Title: Reading a Helical Binder Against a 5-Nitroimidazole Resistance Protein, One Substitution at a Time

Our target is a 5-nitroimidazole antibiotic resistance protein from Bacillota, and the sequence we work with may be one domain of it.

Target sequence: MRKANRAITDLDEIKALIDSCDTIRLGFVDGDEAYIVPLSFGFEAENGEFTFYVHGAKAGRRHTLAKKSGRVCVETDVCSGFVELEQGSQTADYKSFIGYGEISTVTGEEAVKALTLLCRHCGFDEMGCSEAVVNATGVEKIVVREFSAKQRFK

Starting binder sequence, 65 residues: MTDQEKARAVILQALADLRERAKTANPEEIEEIKRKGRNQLFAASLTDDEQLMQAYADFLEFVNQ

The two are predicted to dock like this:
């Protein structure tokens, strides 16, 4: 009973883990470099998939990479602290999610939905953005079908 | 006007309207005004416009006096 025993396979538990995170990391391949961007997010879980929504400028390195690459890595995690083990060593009490998915731009009503989910996840009461604000905002989604989650302690 | 300029104008106007309402608001109305102003903080955060973030900060200072 080793690394497989630490797997979180129940989709409701994985959803709860993602719900507990404030940010995700998006990982891009940029030539020979890894480019990692921490972002606020919204998300939804449906049909065994997780869709993440992020926002940003309609320009810059992230925007350019998102338009070139259809595939990104999504990571998020929480750490409750460090736990002393027998014999004086320590380990982190963690849960983590890593997934891969397709990134694409969303607009119109889908962008309104995305920003509503993002708004709620970030702790705001309602998405009251005007059409002008929505139109000015770069919105992307990442559809994640390939993922794993794990935890240190059951 | 560009989309960014339109978004800036809409947010500034919404904060100005809320600030005007705050001048004659009772305590319960002030709490509602603060809540609606916080929705403008979310909108401003989408723009990465530092002037809009400052406008929200000024609004919040005004309604908290």
């Amino acid at each position: 009973m080793r690394k497989a025993n630490r797997a979180i396979t129940d989709l409701d538990e994985i959803k709860a883990l993602i719900d507990s995170c404030d940010t995700i990391r998006l990982g891009f391949v940029d030539g020979d470099e890894a480019y990692i961007v921490p972002l606020s997010f919204g998300f939804e879980a449906e049909n065994g998939e997780f869709t993440f929504y992020v926002h940003g400028a309609k320009a810059g390195r992230r925007h350019t990479l998102a338009k070139k690459s259809g595939r990104v890595c999504v990571e998020t995690d929480v750490c409750s602290g460090f736990v002393e083990l027998e014999q004086g060593s320590q380990t982190a009490d963690y849960k983590s999610f890593i997934g891969y998915g397709e990134i694409s731009t969303v607009t119109g009503e889908e962008a309104v939905k995305a920003l509503t989910l993002l708004c709620r996840h970030c702790g705001f009461d309602e998405m009251g953005c005007s059409e002008a604000v929505v139109n000015a905002t770069g919105v992307e989604k990442i559809v994640v079908r390939e993922f794993s989650a794990k935890q240190r302690f059951k | 006007m560009t989309d960014q300029e339109k978004a800036r104008a809409v947010i500034l106007q919404a904060l100005a309207d809320l600030r005007e309402r705050a001048k004659t608001a009772n305590p319960e109305e002030i709490e509602e005004i603060k809540r609606k102003g916080r929705n403008q903080l979310f909108a401003a955060s989408l723009t990465d416009d530092e002037q809009l973030m400052q406008a929200y900060a000024d609004f919040l200072e005004f309604v908290n006096q």

Every structure and every binding effect I describe is computed, and however plausible it looks, none of it has been measured.

The first candidate carries a single substitution, A7E. The call: predicted to bind far worse, so the baseline stays as it is. A7 sits on the binder's first helix, where its small methyl group packs against V133 of the target. With glutamate there, the model no longer settles on a binding pose, so there are no new contacts to read. A likely reason is that a charged side chain is a poor replacement for a small nonpolar one beside a valine.

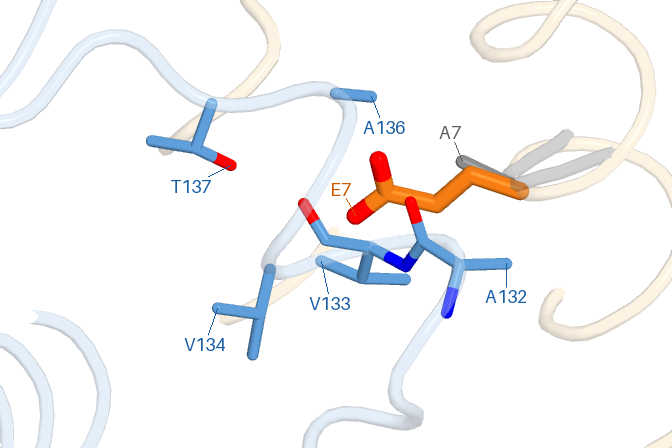
A7E on the binder, laid onto the earlier design's pose, with the old side chain in gray, the new one in orange and target residues A132, V133, V134, A136 and T137 in blue. Here and below, any dashes link polar atoms that lie close in one sampled model; the discussion ignores those that don't recur across predictions.

Next comes a triple on the second helix: F42I, A43L and L46I. Predicted binding change: a large decrease, and the baseline is unchanged. In the baseline, F42 reaches L118, C119, F124, M127 and C129 of the target, A43 touches V133, and L46 packs on H55 and L115. The triple leaves no pose we can trust. All three new residues are greasy, so lost hydrophobicity is not the obvious problem; changed size and shape may be. With three substitutions made together, we can't say which one does the damage.

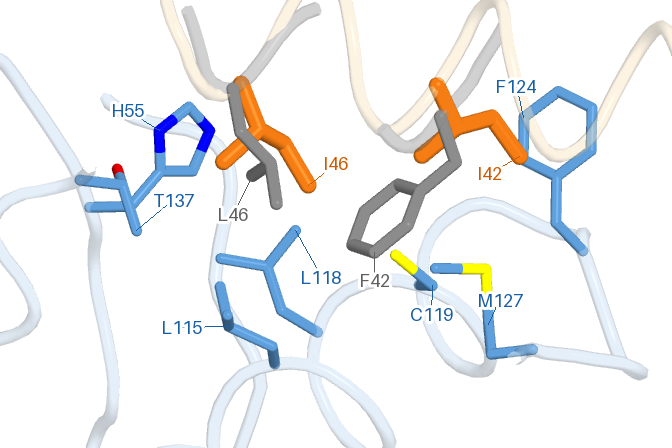
F42I and L46I on the binder, with target residues H55, L115, L118, C119, F124, M127 and T137.

The third candidate is R35L, also on helix 2. Honestly, this mutant looks like a wash in the predictions, and the baseline stays put. R35 forms a salt bridge with the target's E126. Leucine cannot carry that charge, and it finds no lasting partner of its own. Since the predicted binding hardly moves, the salt bridge probably contributes little here, perhaps because water competes well for both charges.

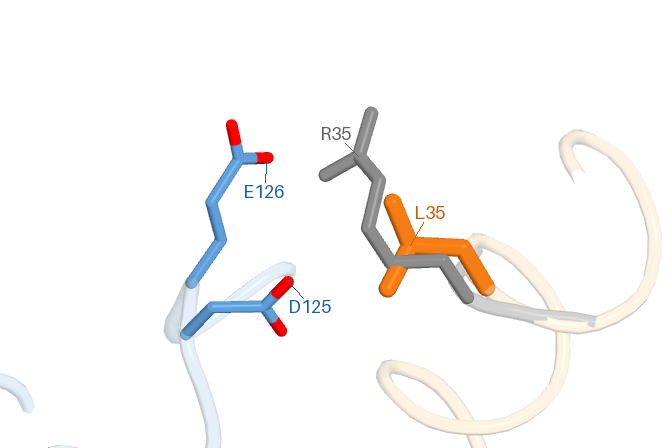
R35L on the binder, with target residues D125 and E126.

Now A43Q, one substitution in the middle of helix 2. The call: far better, as predicted, and A43Q goes into the baseline. The alanine only packed on V133. The glutamine keeps that contact, adds packing on C129, and its side chain hydrogen-bonds to the backbone of G128 and S130. Nearby, the binder's N39 now hydrogen-bonds to the backbone of G128 as well, and both K36 and N39 pack on M127. R38 gives up its packing on F124, and N39 its packing on E126. My inference is that a polar side chain long enough to reach this loop suits its exposed backbone groups.

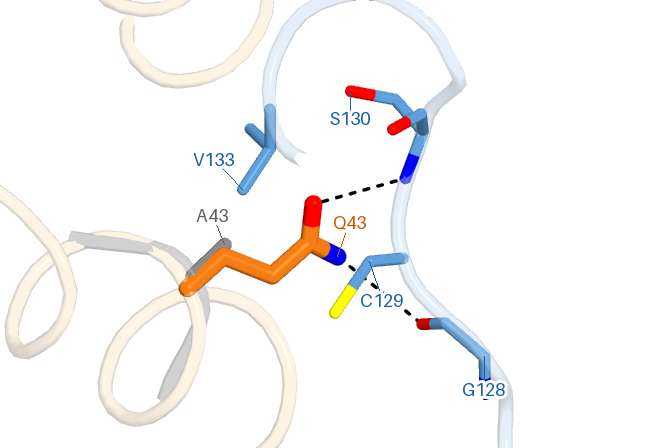
A43Q on the binder, with target residues G128, C129, S130 and V133.

With Q43 in place, the next candidate is S45F. Predicted binding change: essentially none, so the serine stays. S45 lies on helix 2 and makes only marginal contact with the target's H55. Phenylalanine packs on both S40 and H55, and elsewhere R38 picks up F124 and a hydrogen bond to the backbone of G123, while Q43 bonds to S130 itself. That is a longer list of contacts with no predicted gain in binding, and the contacts don't tell us why.

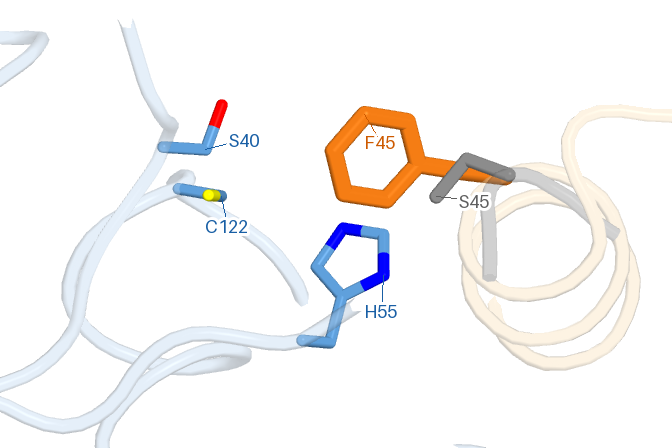
S45F on the binder, with target residues S40, H55 and C122.

Another triple follows: A7E, N39V and Q43L. Honestly, this mutant looks like a big step backward in the predictions, and the baseline holds. This time we do get a pose, but it has shifted. E7 hydrogen-bonds to H55 and packs on K58, A136 and T137, instead of A7 resting on V133. V39 packs on F124 and M127 but cannot make N39's hydrogen bond to G128. L43 packs on L115 and loses Q43's bonds to the backbone of G128 and S130. The lost polar contacts may matter, since neither valine nor leucine can replace them through its side chain. A7E was also predicted far worse by itself, on the starting design, so the blame can't be divided.

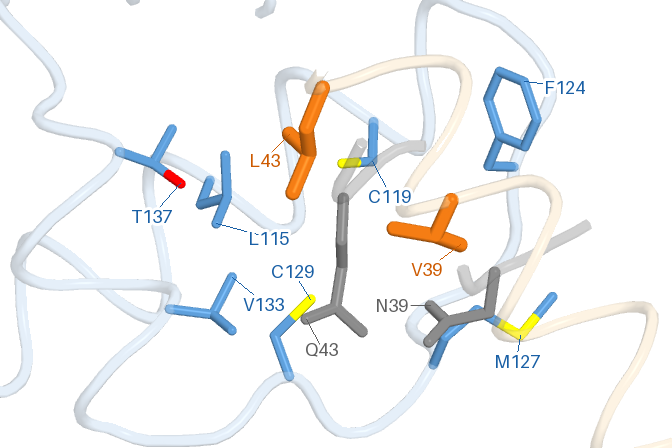
Q43L and N39V on the binder, with target residues L115, C119, F124, M127, C129, V133 and T137.

The next candidate combines D3E, Q43D and D48S. The call: far worse, on prediction, with no change to the baseline. D3, near the start of helix 1, packs on N135 and A136. Q43 holds the loop backbone at G128 and S130, and D48, in the loop after helix 2, has no lasting contact with the target. The model finds no dependable pose for the triple. Aspartate at 43 is shorter than glutamine and negatively charged, which could spoil that position, but the three substitutions arrive together and the cause stays open.

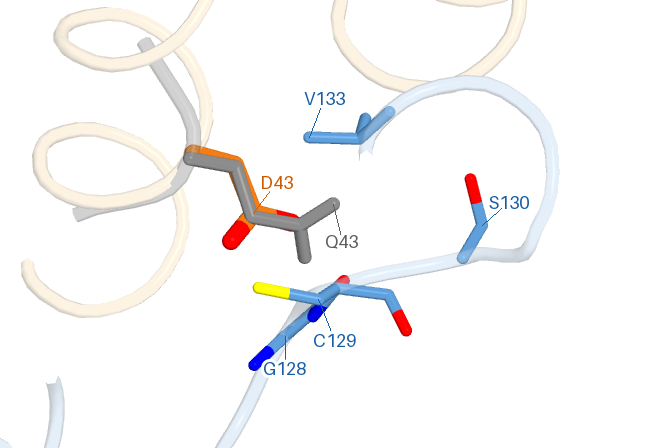
Q43D on the binder, with target residues G128, C129, S130 and V133.

Then comes Q4N, T47I and L52A, spread over all three helices. Predicted binding change: an increase, a plain one, and all three substitutions join the baseline. At position 4 both residues only graze A136. L52, on helix 3, has no steady contact with the target before or after. T47, near the end of helix 2, had none either, while I47 comes lightly against V133, A136 and T137. L46 also gains packing on V133, R38 regains F124, and D3 lets go of N135. Isoleucine's extra nonpolar surface near V133 and A136 is a reasonable guess at the reason, but no single substitution has earned the credit.

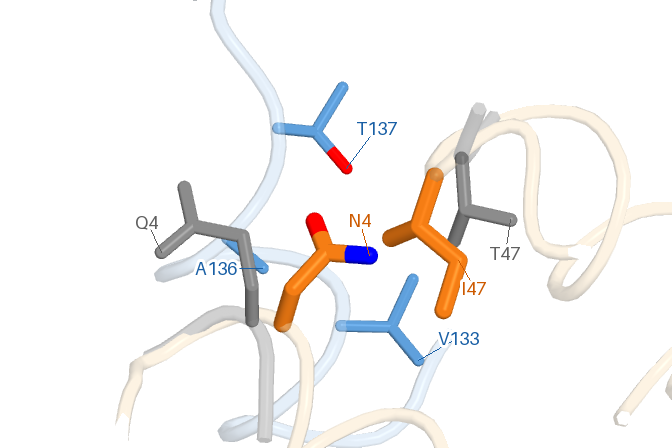
T47I and Q4N on the binder, with target residues V133, A136 and T137.

On that updated baseline we try N39Y. Honestly, this mutant looks like a large step backward, as modelled, so N39 stays. Asparagine hydrogen-bonds to the backbone of G128. Tyrosine keeps that bond and adds packing on C119, F124 and M127, and still the prediction falls. Look at its neighbors: F42 and Q43 both lose C129, and I11 loses V133. The bulk of the tyrosine may be pushing better-placed residues aside.

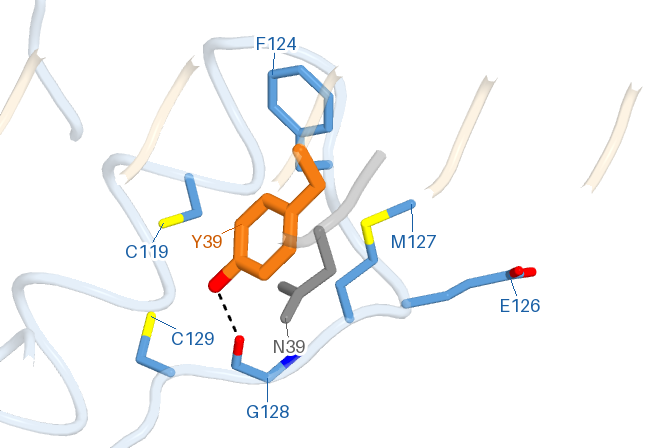
N39Y on the binder, with target residues C119, F124, E126, M127, G128 and C129.

Back to position 47, with I47M. The call: worse, by prediction, and the isoleucine remains. I47 lies lightly against V133, A136 and T137, whereas methionine packs on A136 alone. R38 also loses F124, and L46 loses V133. Both side chains are nonpolar, so polarity doesn't explain the drop; the difference in shape might.

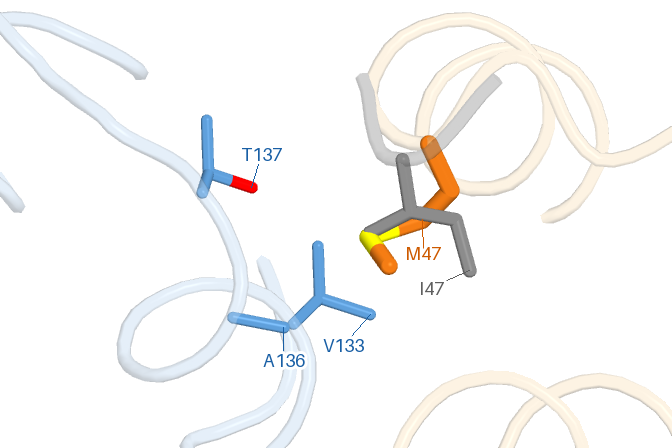
I47M on the binder, with target residues V133, A136 and T137.

One position back is L46F. Predicted binding change: a large decrease, so the leucine stays. L46 packs on H55, L115 and V133. Phenylalanine keeps all three and adds L118, C119 and C129, yet F42 loses its own contact with C129. More contacts, weaker predicted binding. One plausible reading is that the larger ring crowds a space that F42 already fills.

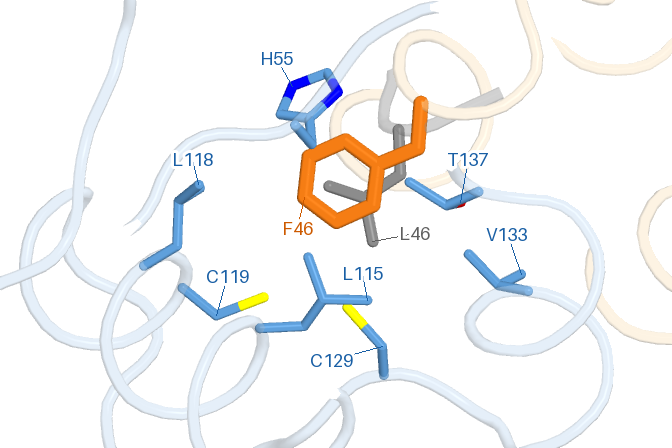
L46F on the binder, with target residues H55, L115, L118, C119, C129, V133 and T137.

N39Q is a gentler substitution on paper, the same amide group on a longer side chain. Honestly, the mutant looks like a big step backward in the computed binding, and the baseline is unmoved. N39 bonds to the backbone of G128, while Q39 bonds to the backbone of M127 instead. So a hydrogen bond survives, but with a different partner. The added length is the likely culprit, since the chemical group is the same.

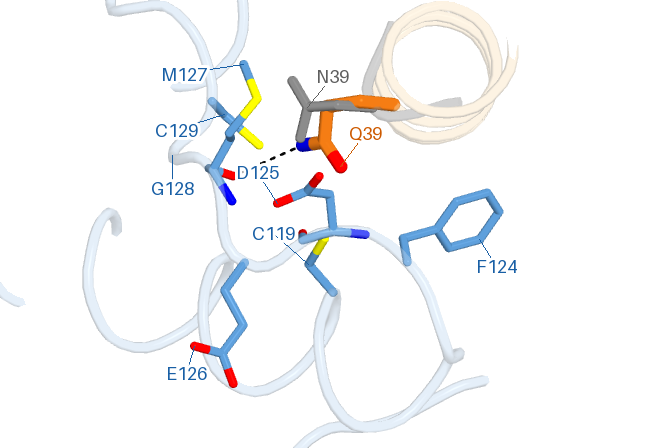
N39Q on the binder, with target residues C119, F124, D125, E126, M127, G128 and C129.

Position 46 again, now as L46Y. The call: far worse, again a prediction, and leucine keeps its place. Tyrosine packs on H55, L115, L118 and C129, but it no longer touches V133 as L46 does. F42 loses C129 and R38 loses F124, although I47 gains V133. As with phenylalanine here, an aromatic ring seems too large to fit without disturbing F42.

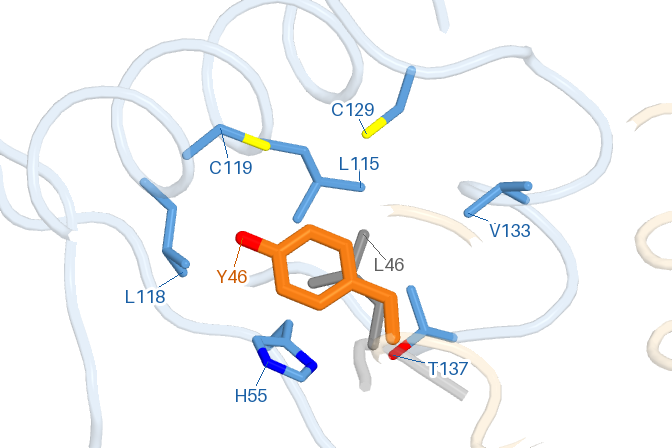
L46Y on the binder, with target residues H55, L115, L118, C119, C129, V133 and T137.

R38K swaps one positive side chain for another on helix 2. Predicted binding change: none to speak of, so the arginine is kept. R38 packs on the target's F124, and K38 does the same. With charge and contact both preserved, a flat result is easy to accept.

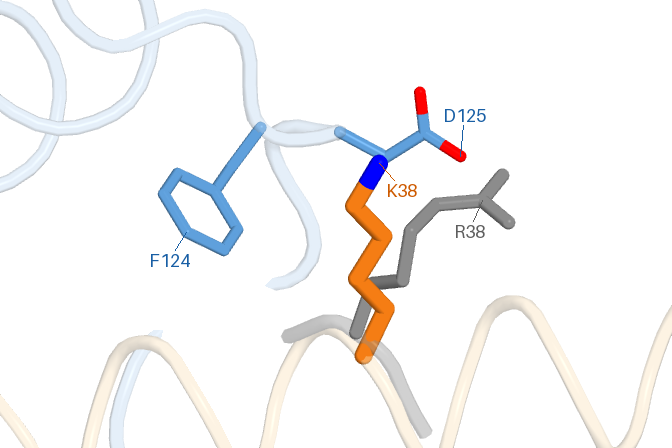
R38K on the binder, with target residues F124 and D125.

The next candidate joins V10D on helix 1 with Q43I and I47K on helix 2. Honestly, this mutant looks like a step well backward in the predictions, and none of it is carried forward. V10 packs on A132, Q43 packs on C129 and V133 while bonding to the backbone of S130, and I47 rests lightly near V133, A136 and T137. The combination gives no reliable pose. Two charges placed on nonpolar contacts are an obvious suspicion, but this candidate alone can't separate them from Q43I.

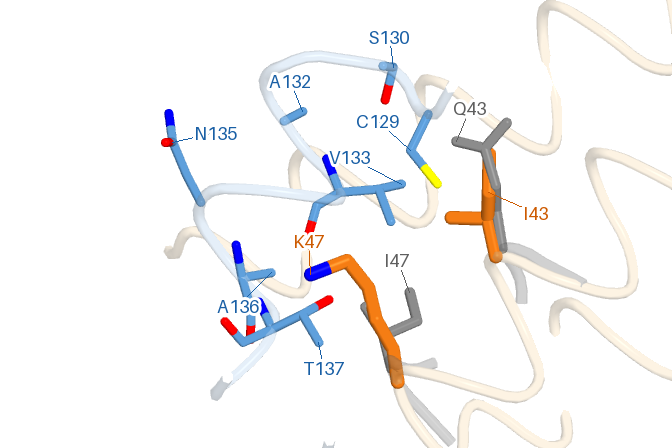
Q43I and I47K on the binder, laid onto the earlier design's pose, with target residues C129, S130, A132, V133, N135, A136 and T137.

So here is I47K by itself. The call: far worse, in the model's estimate, and the baseline stands. The isoleucine's light contacts with V133, A136 and T137 are not replaced by anything we can read, because the pose is again uncertain. A lysine's charge probably sits badly beside these mostly nonpolar neighbors. This also tells us that I47K could account for the previous result without help, though it doesn't clear V10D or Q43I.

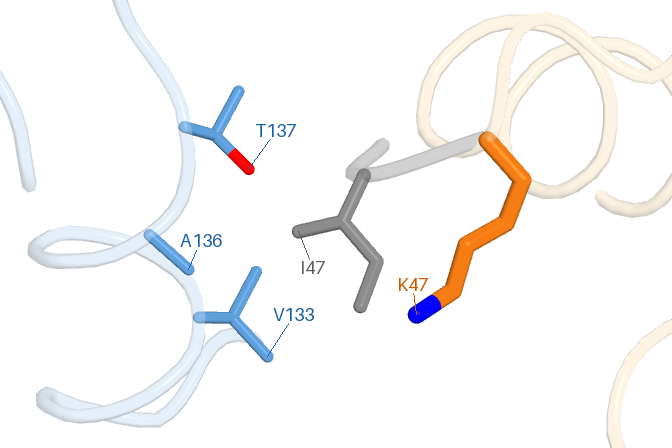
I47K on the binder, with target residues V133, A136 and T137.

F42D puts a small acid where the large aromatic ring was. Predicted binding change: a large decrease, and F42 stays. The phenylalanine packs on L118, C119, F124 and C129. Aspartate keeps only F124 and gains a hydrogen bond to the backbone of D125. Elsewhere D3 forms a salt bridge with K58 and Q43 bonds to S130, but R38 loses F124. The new polar contacts don't appear to make up for the lost nonpolar surface.

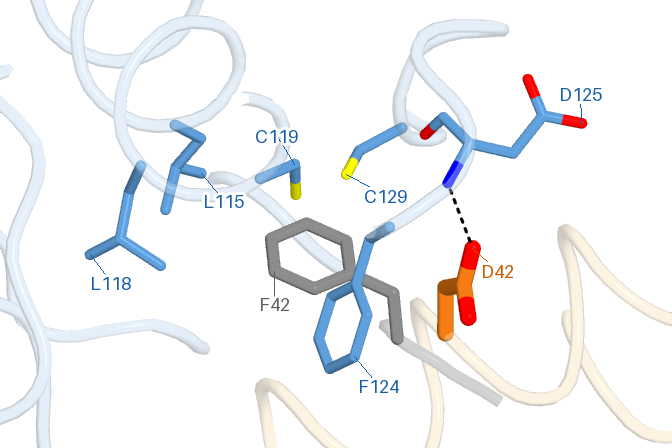
F42D on the binder, with target residues L115, L118, C119, F124, D125 and C129.

Finally S45F returns, now on a baseline that also carries Q4N, T47I and L52A. Honestly, the mutant looks like an improvement this time, a plain one in the predictions, and it joins the baseline. The serine only brushed H55; the phenylalanine packs on H55 and S40, just as it did before. The aromatic surface plausibly helps, but those same contacts came with no predicted gain earlier, so the background seems to matter, and the contacts don't show how.

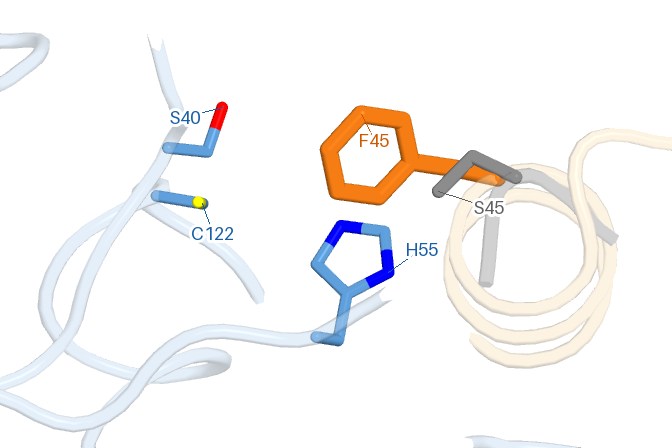
S45F on the binder, with target residues S40, H55 and C122.

That last candidate is the overall best. It carries A43Q, Q4N, T47I, L52A and S45F, and it is predicted to bind far better than the starting design.

Final binder sequence: MTDNEKARAVILQALADLRERAKTANPEEIEEIKRKGRNQLFQAFLIDDEQAMQAYADFLEFVNQ

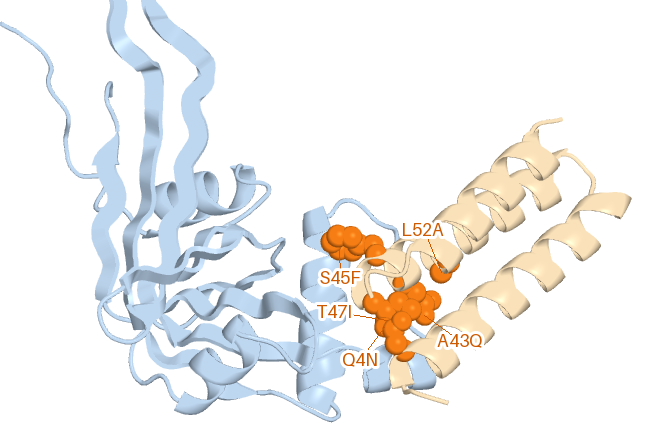
The whole final complex, target in pale blue and binder in pale orange, with the side chains that differ from the start shown as orange spheres.

So what does this target want from a binder? The predictions favor a second helix that is nonpolar at its center and polar where it meets the loop from G128 to S130. At 42, keep phenylalanine for the pocket around L118, C119, F124 and C129; aspartate fails there, and isoleucine was tried only in company. At 46, keep leucine against H55, L115 and V133; both aromatic replacements look far worse despite their extra contacts.

For the loop, use glutamine at 43, clearly preferred over alanine. Leucine, aspartate and isoleucine appeared there only within losing combinations, so their own effects are unknown. Use asparagine at 39, because glutamine and tyrosine both lose heavily even though each still makes a hydrogen bond.

At 47, isoleucine is favored over methionine and strongly over lysine, though its advantage over threonine was never isolated. At 45, phenylalanine beside S40 and H55 helps in the final background but not in the earlier one. On the first helix, keep a small nonpolar residue at 7, near A132 and V133, and avoid glutamate. V10 and I11 add nonpolar contact on the same side, but neither was tested alone.

Positions 35 and 38 are more forgiving: losing the charge at 35, or trading arginine for lysine at 38, changes little. The broader lesson is to avoid charge on the nonpolar contacts and bulk where the fit is already close, and not to judge a substitution by how many contacts it gains.